# Mutating a minibinder at the strand edge of a DNA binding protein

The target is a DNA binding protein, possibly just one domain of it: MAGPKPFNDTLVQLRYGELHDELTDAINEVVTKVASTQKAGKITLTLAFKSGKGGQIEIADELKVVLPKEEKGSTIMFATPEGNLTRQDPRQQTFEGIRSVDQELQARKDAEAPAALQVRAAAGGA

The starting binder has 91 residues: SDYELPARPPSDARRVRVRADFEGGTRVLRTLPNTPRLFRNVLALVRRNADPDRGRPTLRAYRLGDNVYRIRVTYPDGESQNAYVRLRALQ

Co-folded model of the target and the binder:
Amino acid sequence: MAGPKPFNDTLVQLRYGELHDELTDAINEVVTKVASTQKAGKITLTLAFKSGKGGQIEIADELKVVLPKEEKGSTIMFATPEGNLTRQDPRQQTFEGIRSVDQELQARKDAEAPAALQVRAAAGGA
Amino acid sequence: SDYELPARPPSDARRVRVRADFEGGTRVLRTLPNTPRLFRNVLALVRRNADPDRGRPTLRAYRLGDNVYRIRVTYPDGESQNAYVRLRALQ
Repeated sequence: MAGPKPFNDTLVQLRYGELHDELTDAINEVVTKVASTQKAGKITLTLAFKSGKGGQIEIADELKVVLPKEEKGSTIMFATPEGNLTRQDPRQQTFEGIRSVDQELQARKDAEAPAALQVRAAAGGA
Repeated sequence: SDYELPARPPSDARRVRVRADFEGGTRVLRTLPNTPRLFRNVLALVRRNADPDRGRPTLRAYRLGDNVYRIRVTYPDGESQNAYVRLRALQ
């Protein structure tokens, strides 16, 4: 006995190839939108099979395509305990210690070797 | 009147391919029998594919042209979206 017929051979016969063409268009559109938005899209194909009175199998297909939306931009902010919004994540750790330790060590060494650091960035307190 | 729907498209075809494009990017394509129940089944298709998290919507249909409709989907919270429906006869 021959094994199962490859699904692609059955797929191309559904509605004289129209389902295949609809899927081709759907994939192209979803891939294009996913690439441009960096957001997920989805294709769902549902095939329903019924036995007919003449012994035939009737196949109904439904194709659902969910395209990602292009957003016009958004602002990401974080809530504080007071119920306000801030742009900085309050849970984020800051590793200023390296510069602060370096600044303290440099200040002690600057007391011994002046003038080498007369040029300071205005944002030295950044 | 908000609601003027034919029983089915003018055609001797047995089946109709329905395309519903929802505002928001969802598209649904389905084949339905071309019977006097066609448009009831089109409305059911649109309702079934509306946002499930917003309650059962009320639908109103507006004819835009031959086999082209706008279905306004109104949710219990008062918000709405359109689904644009196109019907095509199949052999």

The target's site is a strand from Glu58 to Leu67, beside a helix carrying Glu18, Glu22 and Glu29, with Arg15 and Lys69 in nearby loops. The binder's second strand pairs with the target strand through backbone hydrogen bonds. All structures and binding outcomes here are computed predictions, with nothing measured. Each round mutates the best design so far, which I call the reference.

## Round 1: Thr26 to Lys, Asn49 to Tyr

The predicted effect on affinity is strongly detrimental. Binder Thr26, on the pairing strand, and Asn49, on the first helix, both rest against target Lys64, with Asn49 also hydrogen bonding to it. The variant cannot be placed reliably. Charge repulsion or crowding could be responsible.

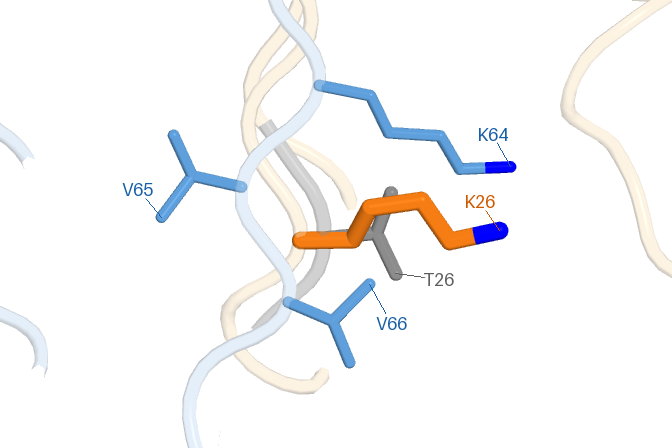
Thr26 to Lys, overlaid on the earlier pose near target Lys64, Val65 and Val66, with the old side chain gray, the new one orange and target residues blue. Each close-up shows one of several predicted models, with close polar atoms joined by dashes; the description keeps to bonds found in a majority of the models.

## Round 2: Gly24 to Asp, Leu45 to Asp

The binding prediction for this pair is an improvement, so it becomes the reference. Binder loop position 24 only grazes the target before and after. Helix position 45 loses its faint contact with target Glu62, and binder Arg30 loses its salt bridge there. These contacts don't explain the gain.

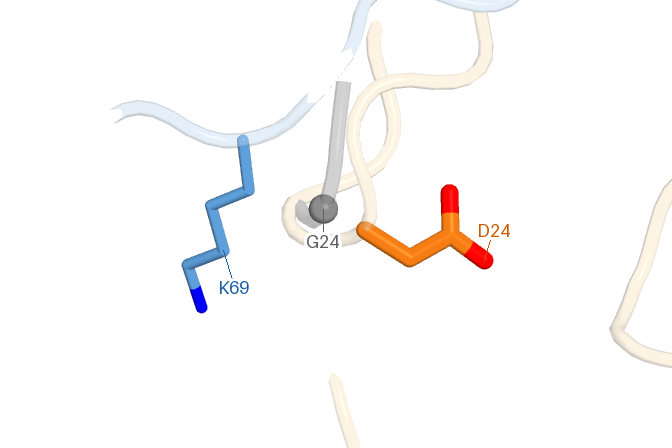
Gly24 to Asp, with target Lys69.

## Round 3: Arg14 to Lys, Leu29 to Ile

Checked in silico, this looks like a downgrade. Binder loop position 14 has no steady contact either way. On the pairing strand, Ile29 keeps leucine's backbone bond and packing with target Leu63 and adds packing against Glu22, so the loss has no obvious cause.

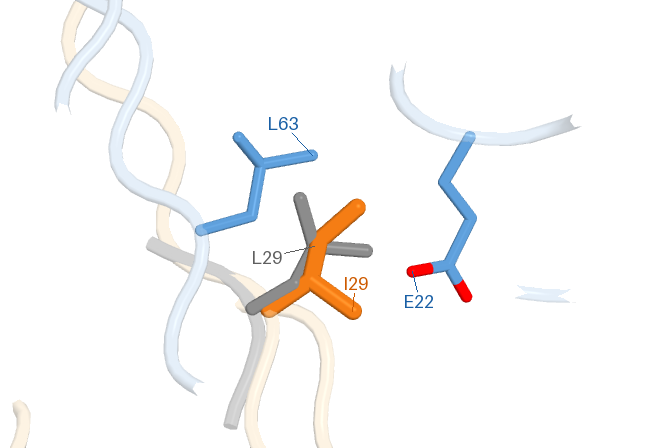
Leu29 to Ile, with target Glu22 and Leu63.

## Round 4: Asn49 to Gly

If this mutation goes ahead, the reference is predicted to remain the better binder by far. No dependable pose emerges. Glycine removes the side chain that meets target Lys64 and may also loosen the binder's helix.

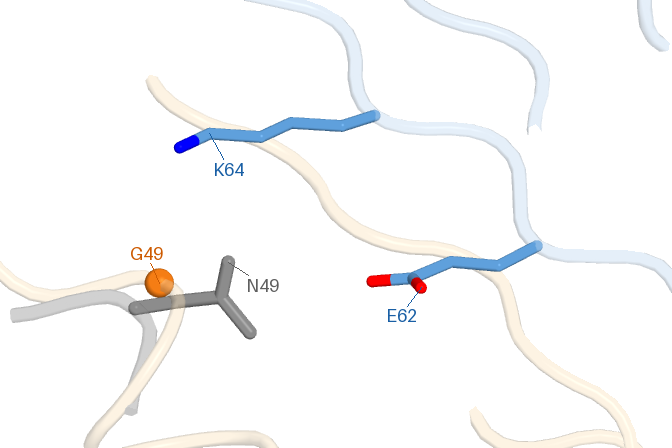
Asn49 to Gly, with target Glu62 and Lys64.

## Round 5: Thr26 to Val, Arg27 to Trp

Carrying these mutations, the binder is predicted to be much weaker, and its placement is uncertain. Valine removes a hydroxyl beside target Lys64, while tryptophan cannot reproduce binder Arg27's salt bridge to target Glu29. Either change might unsettle the pairing strand.

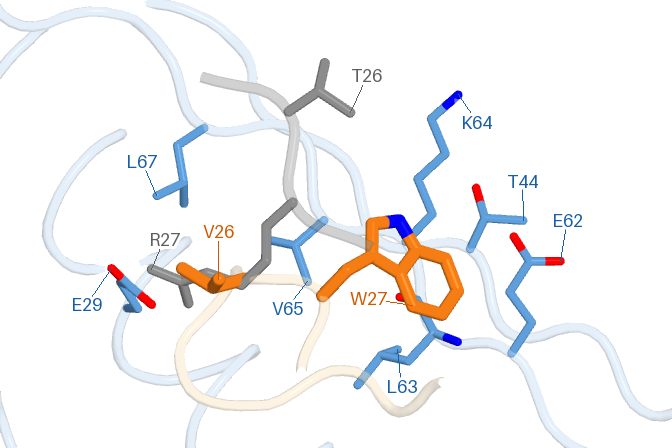
Arg27 to Trp and Thr26 to Val, overlaid on the earlier pose near target Glu29, Lys64 and Val65.

## Round 6: Arg17 to Lys, Arg30 to Leu

With this pair, predicted binding suffers. Arg17, on the binder's first strand, forms salt bridges with target Glu22 and Asp61 and bonds to the Asp61 backbone. Lysine bridges Glu18 and Glu22 but lets go of Asp61. Leu30 still packs against target Glu62. Losing Asp61 is a plausible cause, though it isn't isolated.

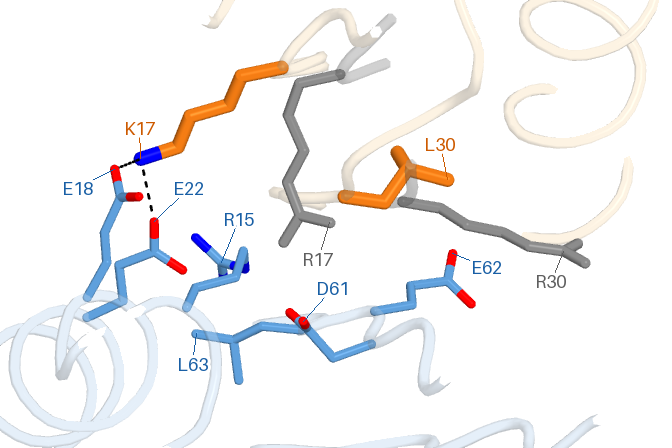
Arg17 to Lys and Arg30 to Leu, with target Glu18, Glu22, Asp61 and Glu62.

## Round 7: Gly25 to Trp, Asn49 to Ala

The expected effect on affinity is severely detrimental, with no trustworthy pose. Binder Gly25 normally pairs with the backbone of target Leu67, where tryptophan may be hard to accommodate. Alanine also removes binder Asn49's hydrogen bond to target Lys64.

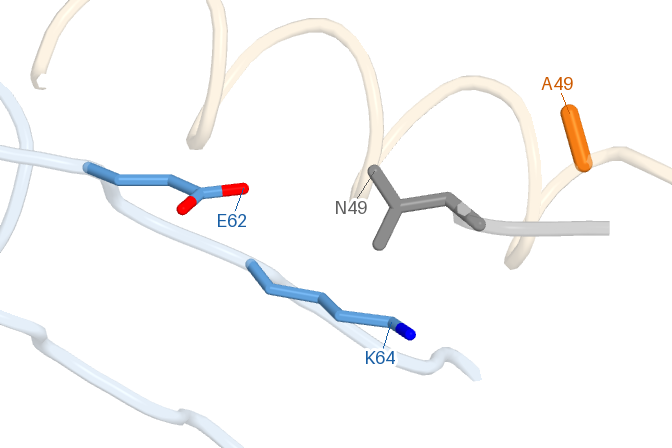
Asn49 to Ala, overlaid on the earlier pose near target Glu62 and Lys64.

## Round 8: Arg17 to Tyr

The computed call is weakened binding. Binder Tyr17 retains only a hydrogen bond to target Glu22. Together with the lysine variant, this suggests that arginine's broad, charged tip suits the job of spanning target Glu22 and Asp61, despite the like charge of target Arg15 nearby.

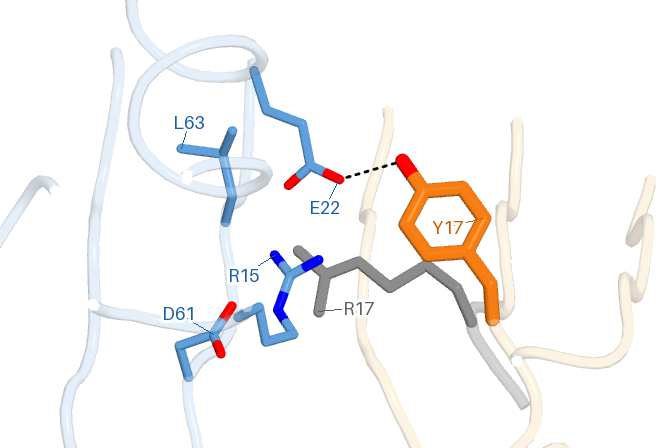
Arg17 to Tyr, with target Arg15, Glu22 and Asp61.

## Round 9: Arg27 to Tyr, Asp45 to Leu

In silico this looks like an upgrade, and both mutations carry forward. Binder Tyr27 trades the salt bridge to target Glu29 for a hydrogen bond, packs against Glu29 and Val65, and keeps the backbone pairing. The restored Leu45 packs against target Glu62, and binder Arg30 regains its salt bridge there. Better packing at either position could contribute.

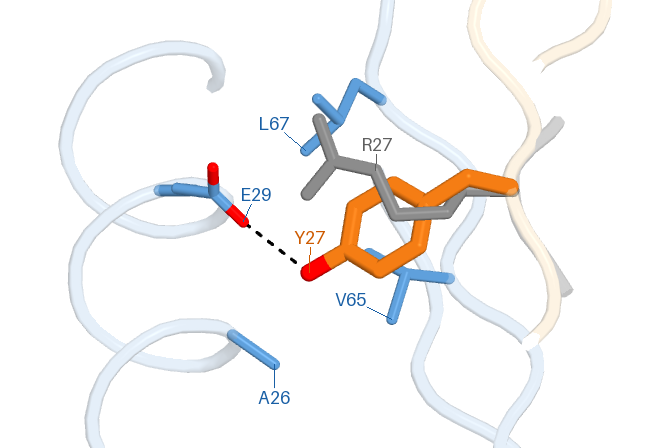
Arg27 to Tyr, with target Ala26, Glu29, Val65 and Leu67.

## Round 10: Tyr27 to Met, Thr31 to Asp

Make these changes and the reference is expected to bind far better than the variant. Binder Met27 holds target Val65 but loses Glu29. Asp31 puts a negative charge on the pairing strand near target Asp61, which may repel it. Binder Leu29 also stops packing against target Leu63.

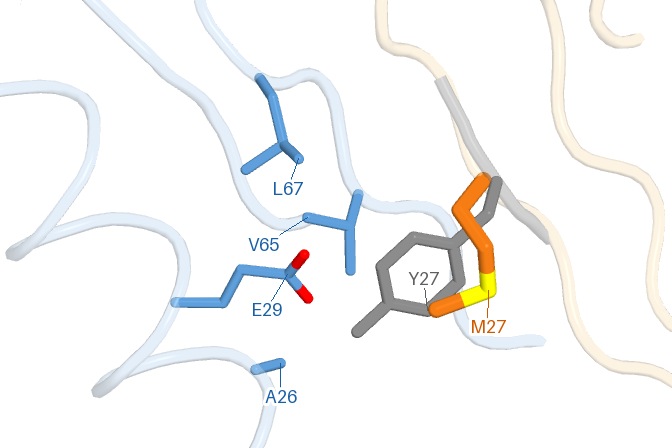
Tyr27 to Met, with target Glu29, Val65 and Leu67.

## Round 11: Glu23 to Asp, Thr26 to Tyr

With these aboard, the binder is predicted to be far weaker and finds no convincing pose. Binder Glu23 sits in a loop that merely brushes target Lys69. Tyrosine replaces the compact, strand-favoring Thr26 against target Lys64, which seems the likelier problem, though the pair isn't separated.

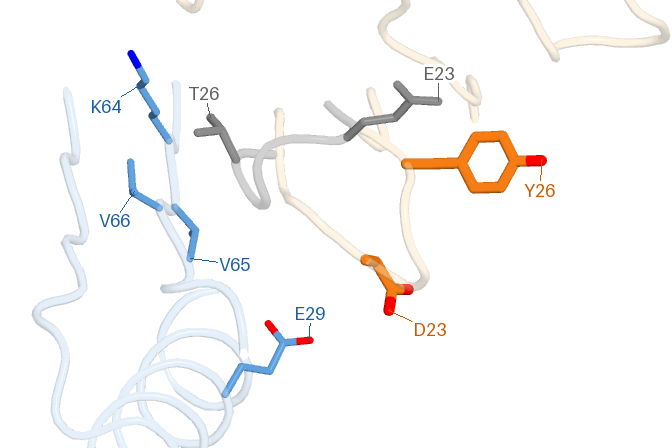
Thr26 to Tyr and Glu23 to Asp, overlaid on the earlier pose near target Lys64, Val65 and Val66.

## Round 12: Arg48 to Tyr

Modelled binding suffers here. Arg48 reaches from the binder's first helix to form a salt bridge with target Glu62, whereas tyrosine makes no lasting contact. The missing charge pair is the natural explanation.

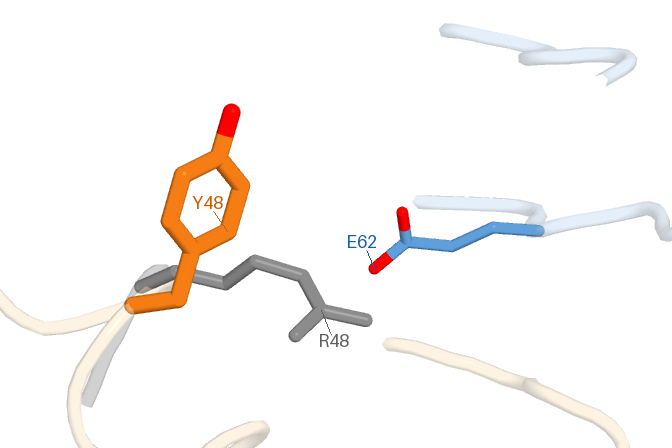
Arg48 to Tyr, with target Glu62.

## Round 13: Arg17 to Trp, Tyr27 to Lys

The effect on predicted affinity is very detrimental, and the complex cannot be modelled with confidence. The binder gives up both the charge facing target Glu22 and the ring lying against target Glu29 and Val65, so either loss could matter.

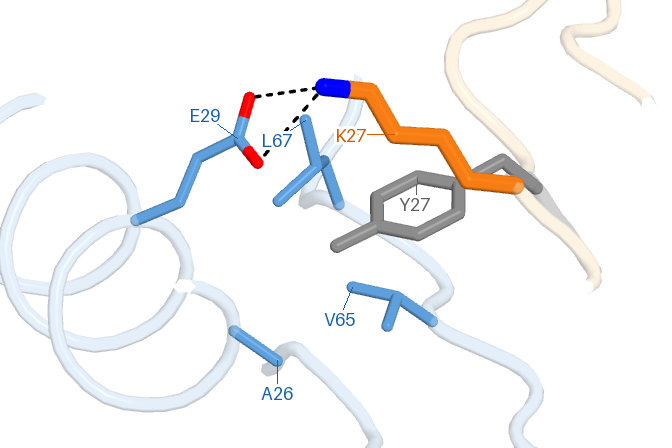
Tyr27 to Lys, with target Glu29, Val65 and Leu67.

## Round 14: Arg30 to Ser

The predicted call is improved binding, making this the reference. On the binder's pairing strand, Ser30 replaces a salt bridge to target Glu62 with a hydrogen bond and still packs there. Binder Arg48 already supplies a positive partner, so a small polar group may fit better than a second arginine.

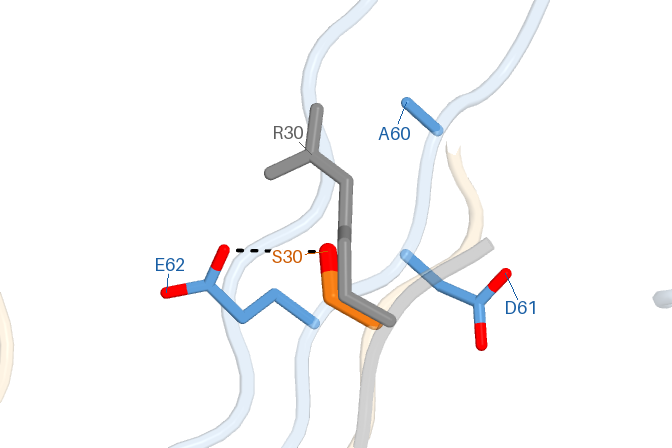
Arg30 to Ser, with target Ala60, Asp61 and Glu62.

## Round 15: Val28 to Tyr

This checks out computationally as an upgrade and is kept. Binder Tyr28 packs against target Glu62 and Lys64, as valine does, but its ring probably covers more of their long side chains. Binder Asn49 stops packing against Lys64, so that particular contact appears dispensable.

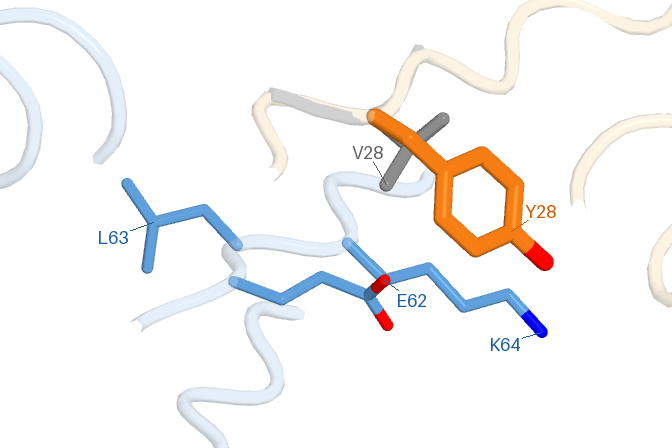
Val28 to Tyr, with target Glu62, Leu63 and Lys64.

## Round 16: Gly25 to Asn

If this goes ahead, the variant is predicted to fall far behind the reference, with no reliable pose. Binder Gly25 bonds to target Leu67 through its backbone. As with tryptophan, a side chain may crowd the pairing or disfavor a backbone shape that glycine adopts easily.

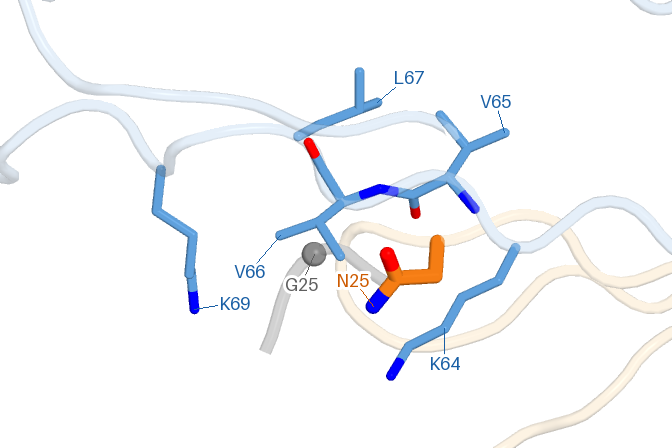
Gly25 to Asn, overlaid on the earlier pose near target Val66, Leu67 and Lys69.

## Round 17: Thr26 to Trp, Leu29 to Ile

Carrying this pair, the binder is expected to be much weaker, and its position is unresolved. Tryptophan adds bulk beside target Lys64, and isoleucine reshapes the side chain facing target Glu22 and Leu63. Every Thr26 replacement, even the similarly sized valine, fares badly, but always alongside another mutation.

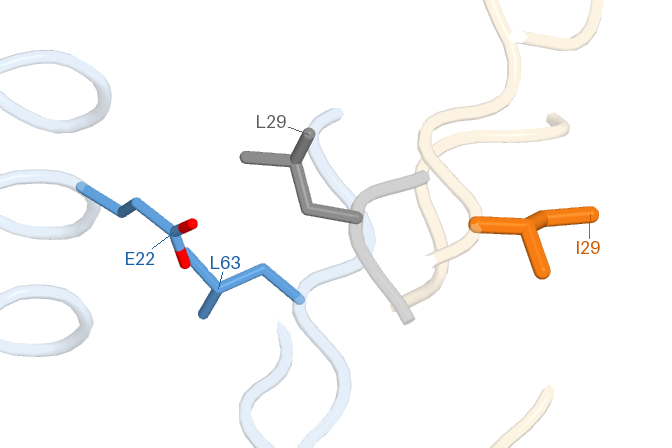
Leu29 to Ile, overlaid on the earlier pose near target Glu22 and Leu63.

## Round 18: Tyr28 to Phe, Leu29 to Asn

Predicted binding suffers greatly. Binder Phe28 keeps target Lys64 but loses Glu62. Asn29 keeps its backbone bond but no longer packs against target Glu22 or Leu63, and binder Thr31 loses a hydrogen bond to target Asp61. A polar group probably suits Leu63 poorly, though the missing tyrosine hydroxyl may also count.

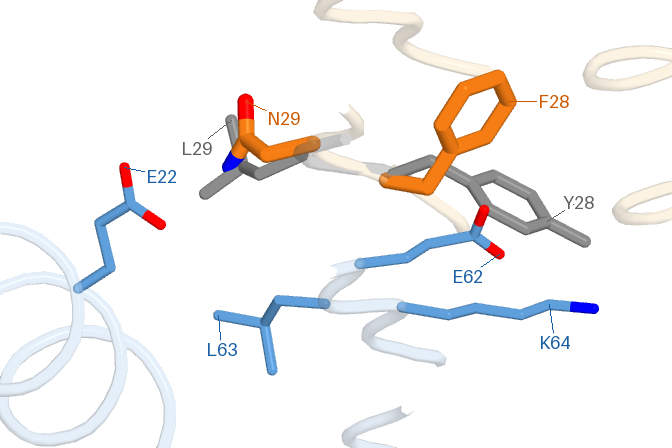
Leu29 to Asn and Tyr28 to Phe, with target Glu22, Glu62, Leu63 and Lys64.

## What this target wants

The best design comes from round 15: SDYELPARPPSDARRVRVRADFEDGTYYLSTLPNTPRLFRNVLALVRRNADPDRGRPTLRAYRLGDNVYRIRVTYPDGESQNAYVRLRALQ

It carries Gly24 to Asp, Arg27 to Tyr, Val28 to Tyr and Arg30 to Ser, with position 45 back at leucine. Its interface is modelled confidently, and its predicted binding is far better than the start's.

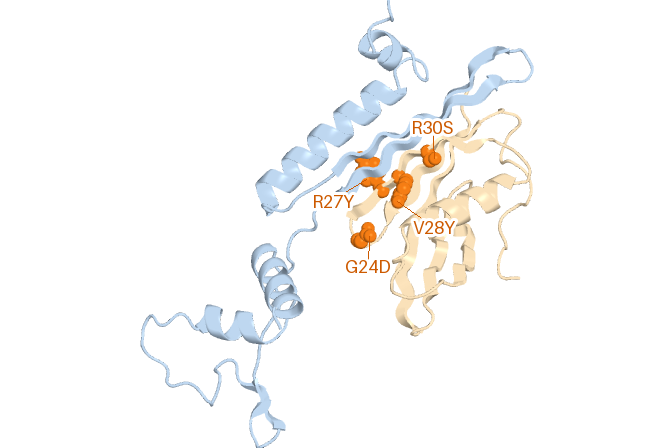
The final complex, with the target pale blue, the binder pale orange and side chains that differ from the start as orange spheres.

The predictions favor an intact strand pairing, with binder positions 25, 27, 29 and 31 bonded to the backbone of target Leu67, Val65, Leu63 and Asp61. Along that binder strand they favor glycine at 25, tyrosine at 28 over target Glu62 and Lys64, and a small polar serine at 30. With less direct evidence, they also favor threonine at 26 and 31, tyrosine at 27 reaching target Glu29 and Val65, and leucine at 29 against target Leu63.

Around the strand, they favor binder Arg17 facing target Glu22 and Asp61, and binder Arg48 facing target Glu62. They argue against swapping those arginines for aromatics, adding a side chain at binder position 25, or replacing binder Asn49, even though it has no steady target contact in the final model.